# Substitutions in a minibinder against a DUF4469 domain-containing protein

This site poses a problem of mixed chemistry. Nonpolar and aromatic side chains, which favor burial, lie beside lysine and arginine, whose charges need water or a polar partner. The target is a DUF4469 domain-containing protein from Bacteroidota, and the binder is a helical protein of 67 residues. All structures and binding outcomes here come from computed models of the complex, not from measurements.

Target sequence: METMKKSSRAQFLEIVNAHLSLRDQAKKFDPAMVKVATGIKEGRLQLADAAYYSIKFAGNKANIDMFETQDAKETGITNVTQAKLQKDRLFLCNRIILLAAEIEGDLPGSDSELKRLIKQTNFDSIKKVGGLQNGVFSLIANKKIIIDERPMQEFATDGNTTINLGTYFLESPRFIRDDEEFEFNIELGDDAPDNALIKVVLAGTVTVPA

Starting binder sequence: SEENKRAYYSLMYLIFKQAWEDYDGDKEVIDEYLNHFSEKELKEFLKVVKKNSQELYDLMIEQKAKQ

At the start, the binder's first helix lies against target M33, V34, A37 and F175, while its second helix meets target K28 and F29. Every substitution is in the binder. Each variant is made from the best design so far and compared with it, and substitutions carry forward only where stated.

## N to Q at position 4, Q to D at 18, A to E at 19

The modelled interaction gets much weaker, and no reliable pose emerges. Binder Q18 had hydrogen-bonded to the backbone of target F175, whereas binder N4 and A19 only grazed the target. Aspartate lacks the amide's hydrogen-bond donor, a possible cause that this variant does not isolate.

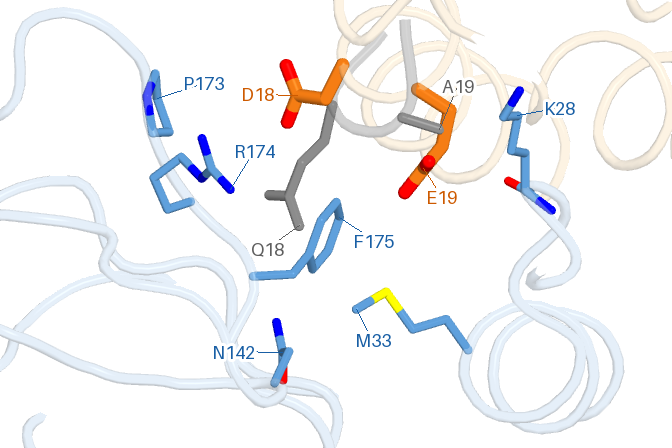
Q to D at 18 and A to E at 19 on the earlier pose near target K28, R174 and F175, with old side chains gray, new ones orange and target residues blue. Each close-up shows one of several predicted models, with close polar atoms joined by dashes; the text counts only contacts that most of the models share.

## A to I at position 7, V to A at 48, S to D at 53

The modelled interaction is essentially unchanged. Binder A7 only brushed target I40, and the larger I7 packs against target I40 and L47, with no evident net benefit. Binder positions 48 and 53 make no lasting contact before or after.

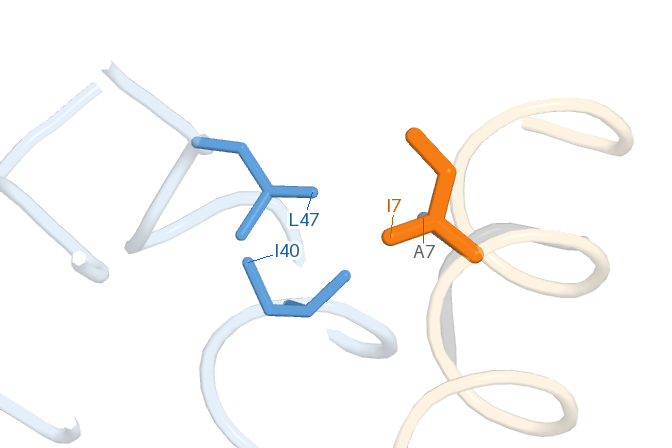
A to I at 7 beside target I40 and L47.

## E to Q at position 32, K to E at 51

Modelled strength stays about level. Binder Q32 keeps the glutamate's packing on target F29, adds packing on K28, and hydrogen-bonds to the backbone of target Q25 and F29. Binder E28 loses its salt bridge to target K28, perhaps offsetting the gain. Binder position 51 makes no persistent contact.

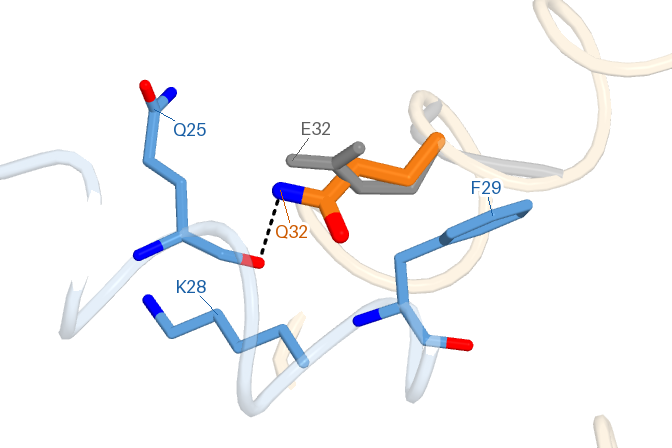
E to Q at 32 near target Q25, K28 and F29, with the old binder laid onto the new pose.

## L to I at position 14, Y to D at 23, E to K at 28

This variant has a far weaker modelled interaction and no dependable pose. Binder L14 had rested on target F175, and binder Y23 and E28 on target K28. Trading the E28 salt bridge for a like charge could be costly, as could losing the tyrosine ring.

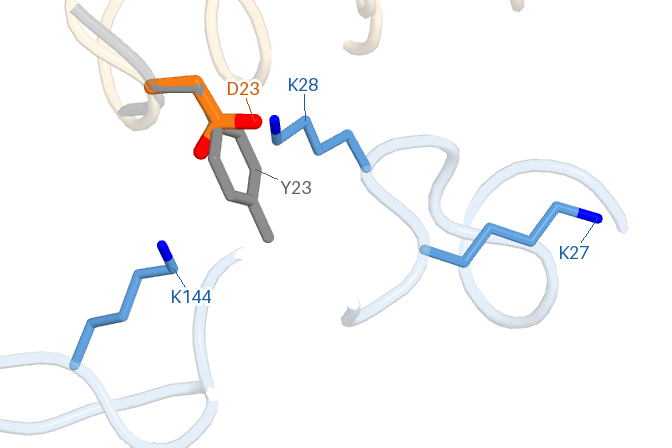
Y to D at 23 on the earlier pose, near target K27, K28 and K144.

## Y to F at position 8, L to A at 14, E to K at 41

The modelled interaction weakens sharply, leaving the pose uncertain. Binder Y8 had lain against target A37, T38 and K41. It loses its hydroxyl, position 14 loses most of the side chain that met target F175, and a lysine replaces the binder's salt-bridge partner for target K41. Any of these could contribute.

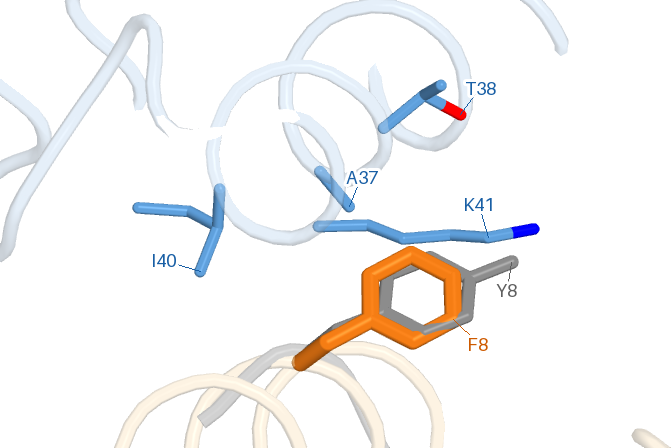
Y to F at 8 on the earlier pose, beside target A37, T38, I40 and K41.

## L to Y at position 11, E to Q at 32, Y to F at 33

The modelled interaction gets much stronger, and all three substitutions carry forward in the new best design so far. Binder L11 had touched target A37 and F175. Y11 packs among target I40, L47, L90, F175 and T207 and hydrogen-bonds to the backbone of L90 and T205. Tyrosine seems to suit this pocket because its ring covers nonpolar surface while its hydroxyl finds polar partners.

Binder Q32 bonds to the backbone of target A26 and K28, and binder F33 stays on target F29. Since Q32 brought no net gain in its earlier combination, Y11 is the likeliest contributor, although it is not tested alone.

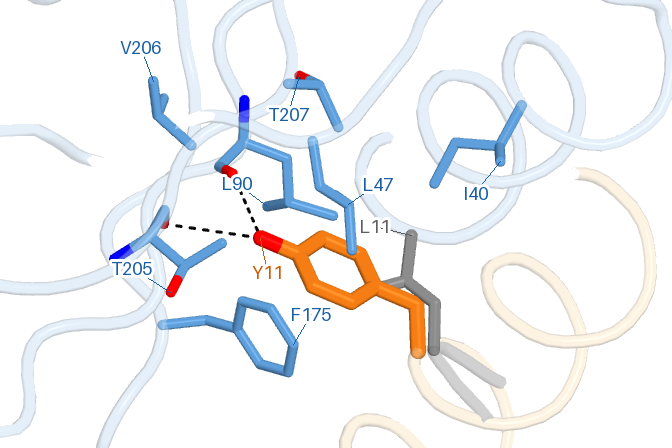
L to Y at 11 among target I40, L47, L90, F175, T205 and T207.

## M to L at position 12, E to R at 28, E to Y at 41

A much weaker modelled interaction results, without a settled pose. Binder M12 had packed on target V34, and branched leaf-shaped side chains such as leucine's may fit there differently. The other substitutions put a positive charge beside target K28 and remove the salt bridge to target K41.

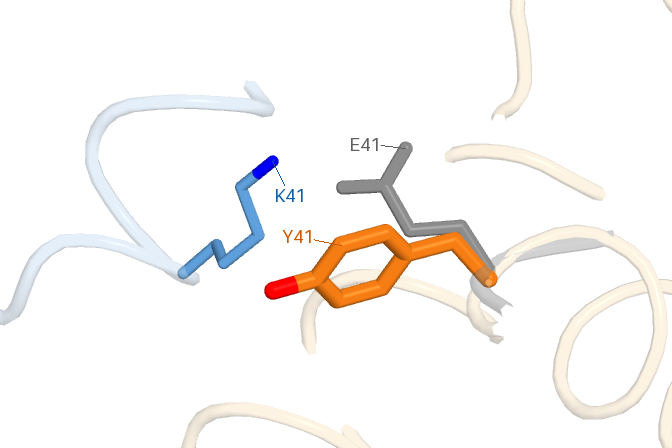
E to Y at 41 on the earlier pose, beside target K41.

## A to Y at position 7, Q to T at 32

Again the modelled interaction is far weaker, and the binder cannot be placed with confidence. Binder A7 had packed on target L47, where tyrosine may crowd the neighboring Y11. Threonine is probably too short to reproduce the bonds from binder Q32 to the target backbone.

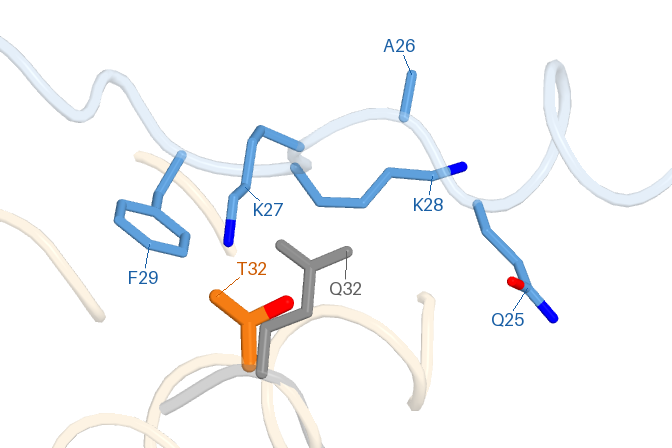
Q to T at 32 on the earlier pose, along target Q25 to F29.

## A to I at position 19, D to N at 26, E to S at 41

The modelled interaction becomes much weaker, with no trustworthy pose. Binder A19 had sat against target F29, possibly with little room for isoleucine. Neutralizing binder D26 and E41 also removes the charges that paired with target K28 and K41.

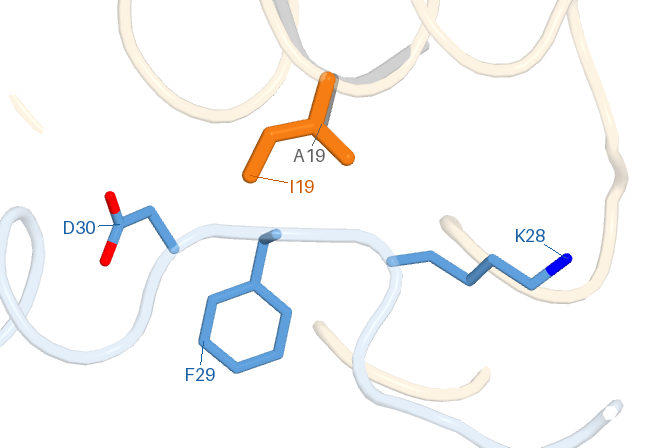
A to I at 19 on the earlier pose, near target K28, F29 and D30.

## L to M at position 14, Q to N at 18

The modelled interaction gets stronger, and both substitutions enter the best design so far. Binder L14 had packed only on target F175, while the longer, flexible M14 also reaches target L92 and P173. Binder N18 keeps the glutamine's bond to the target F175 backbone and adds hydrogen bonds to R174 and the P173 backbone, suggesting that the shorter amide is better placed. Binder Y11 also gains target L92, and binder E21 bonds to target S172. The two substitutions' shares cannot be separated.

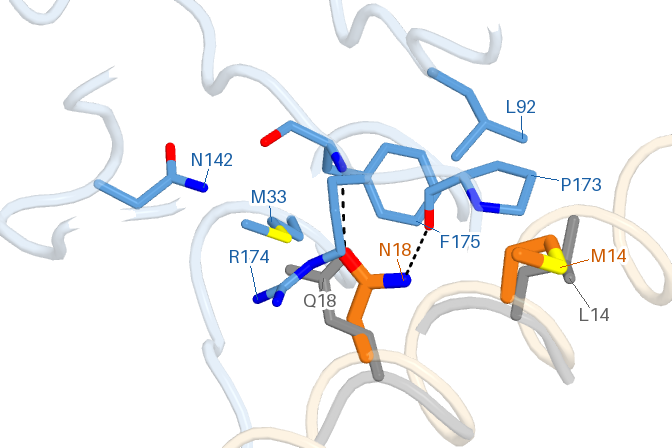
Q to N at 18 and L to M at 14 beside target L92, P173, R174 and F175.

## Y to D at position 11, N to F at 18, D to E at 26

These substitutions make the modelled interaction far weaker and leave no credible pose. Aspartate would bring a charge into the largely nonpolar pocket of binder Y11, and phenylalanine cannot make the side-chain hydrogen bonds of binder N18. Binder position 26, which had paired with target K28, keeps its charge but lengthens.

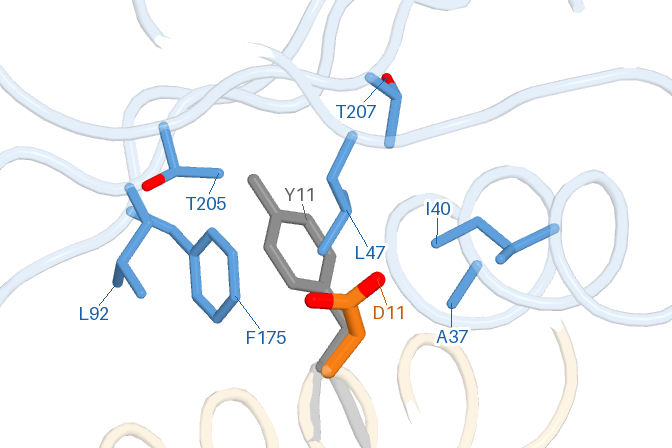
Y to D at 11 on the earlier pose, among target I40, L47, L92, F175 and T205.

## N to F at position 4, M to W at 12, F to L at 33

The modelled interaction is much weaker and the pose unresolved. Binder N4 had only skimmed target I40 and G43, while binder M12 met target V34 and binder F33 met target F29. Added bulk on the first helix or the lost ring at position 33 could be responsible.

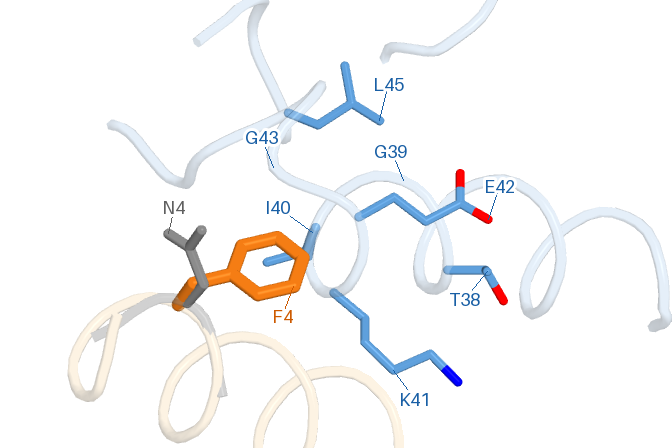
N to F at 4 on the earlier pose, near target I40, K41 and G43.

## A to S at position 7, E to K at 21

Here too the modelled interaction gets far weaker. Binder A7 had packed on target L47 and binder E21 had bonded to target S172, but neither replacement holds a stable contact. These modest losses do not clearly explain so large a drop.

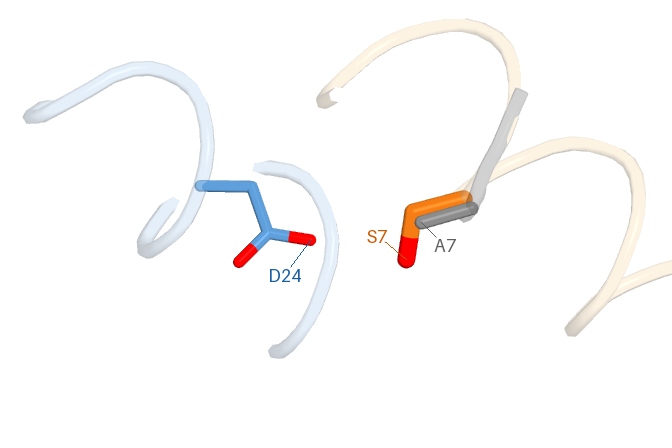
A to S at 7 with target D24, the old binder laid onto the new pose.

## M to N at position 14, E to F at 41

The modelled interaction weakens greatly, and no convincing pose is found. Short, polar asparagine seems a poor match for target L92, P173 and F175, which binder M14 had covered. Phenylalanine cannot replace the salt bridge from binder E41 to target K41.

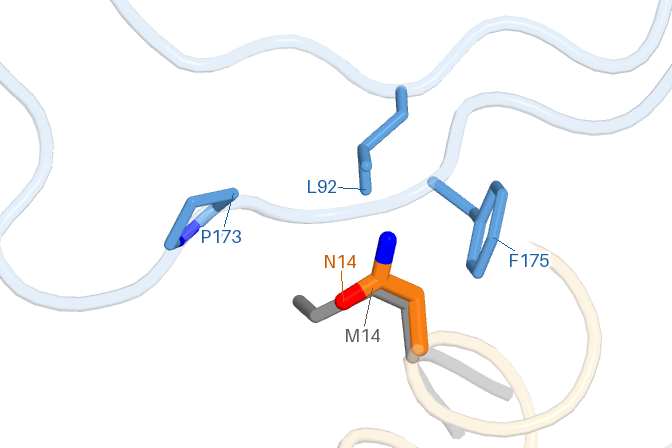
M to N at 14 on the earlier pose, beside target L92, P173 and F175.

## M to F at position 12, F to V at 33

The result is a much weaker modelled interaction. Binder F12 adds target F29 to the methionine's contact with V34, and binder V33 still touches target F29. However, binder A7, Y8 and I15 lose target L47, I40 and V34, respectively, which suggests that the first helix sits less well.

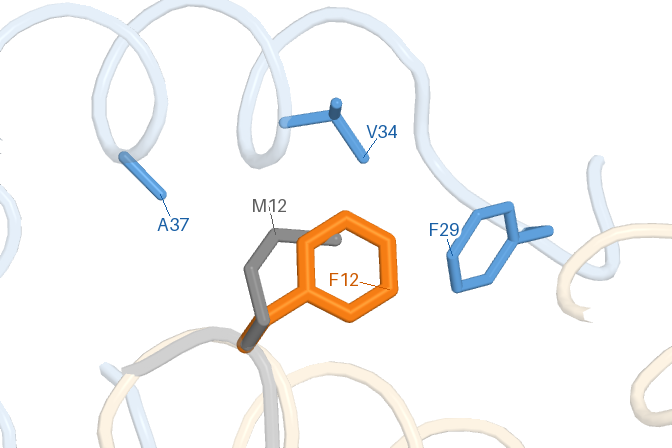
M to F at 12 near target F29, V34 and A37.

## A to E at position 7, Q to A at 32

The modelled interaction gets much weaker. Binder E7 only grazes target I40, where alanine had packed on L47. Binder A32 keeps contact with target F29 but loses the glutamine's hydrogen bonds. The pose shifts, and binder Y11 loses target L92 and its bond to the L90 backbone, so the disturbance reaches the pocket.

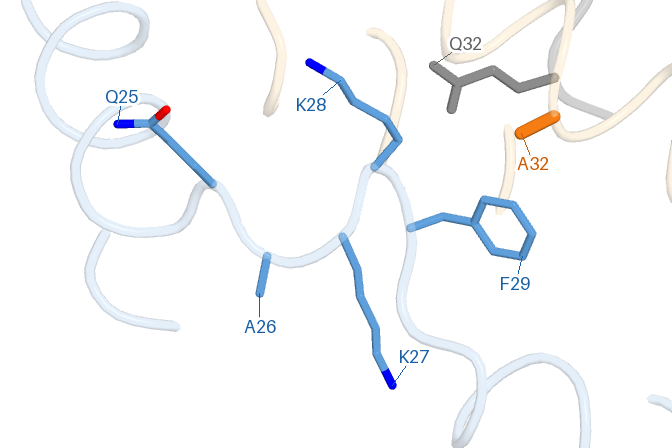
Q to A at 32 along target Q25 to F29.

## M to L at position 14, F to Y at 33, Q to E at 63

With these changes the modelled interaction is far weaker. Binder L14 retains target F175 but loses L92 and P173, consistent with methionine's reach being useful. Binder Y11 also loses its bond to the target L90 backbone. Binder Y33 still meets target F29, and binder position 63 has no sustained contact either way.

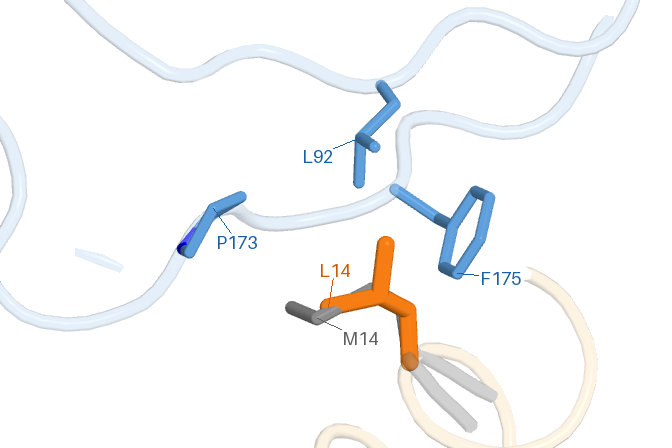
M to L at 14 beside target L92, P173 and F175.

## A to M at position 7, Y to W at 11, F to Y at 33

The modelled interaction becomes far weaker. Binder M7 keeps target L47, and binder Y33 keeps target F29. Binder W11 packs in the same pocket as tyrosine but lacks its hydrogen bonds to the backbone of target L90 and T205. Filling the pocket may therefore be insufficient, though the other substitutions could share the cost.

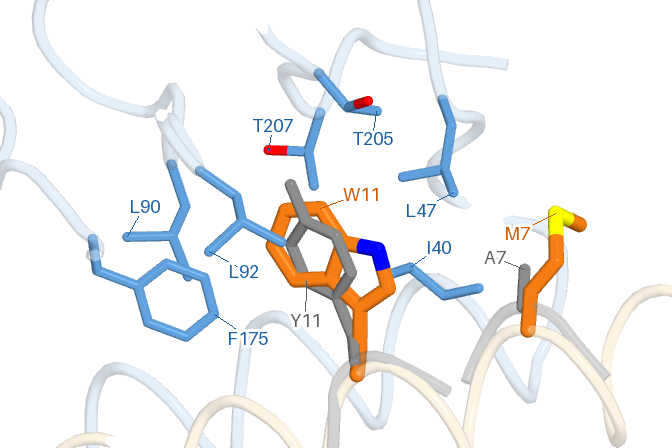
Y to W at 11 and A to M at 7 among target I40, L47, L90, F175 and T205.

## The resulting design

The best design overall carries L to Y at position 11, L to M at 14, Q to N at 18, E to Q at 32 and Y to F at 33. Its modelled interaction is much stronger than the starting binder's, and its interface is predicted with confidence.

Final binder sequence: SEENKRAYYSYMYMIFKNAWEDYDGDKEVIDQFLNHFSEKELKEFLKVVKKNSQELYDLMIEQKAKQ

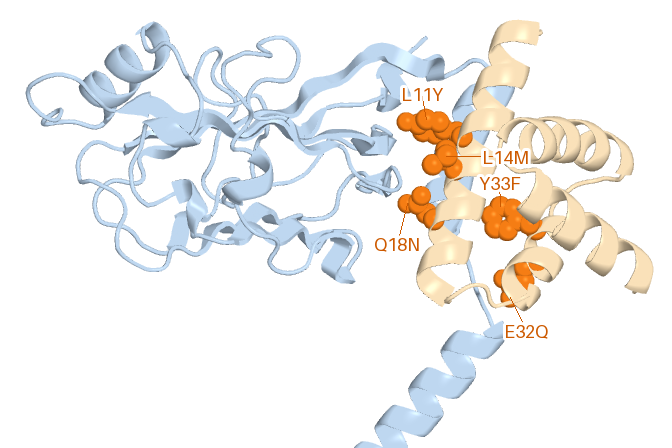
The whole final complex, with the target pale blue, the binder pale orange and side chains that differ from the start as orange spheres.

## What this target wants from a binder

The predictions favor side chains that combine close packing with hydrogen bonds to the target backbone. On the binder's first helix, that means tyrosine at 11 for the pocket around target L47, L90 and T205, flexible methionine at 14, and a short amide at 18 beside target P173 to F175. Binder Y8, M12 and I15 supply the surrounding packing. On the second helix, the favored design has glutamine at 32 and phenylalanine at 33 against target F29. Acidic binder residues at 22, 26 and 41 pair with target K144 and R174, K28, and K41, respectively.

The predictions discourage a charge at binder position 11, shorter side chains at 14 or 32, rings at 12, and removal of the acids facing target lysines. Enlarging position 7 brings no predicted gain. Because these substitutions are all tested in combination, each individual preference remains an inference.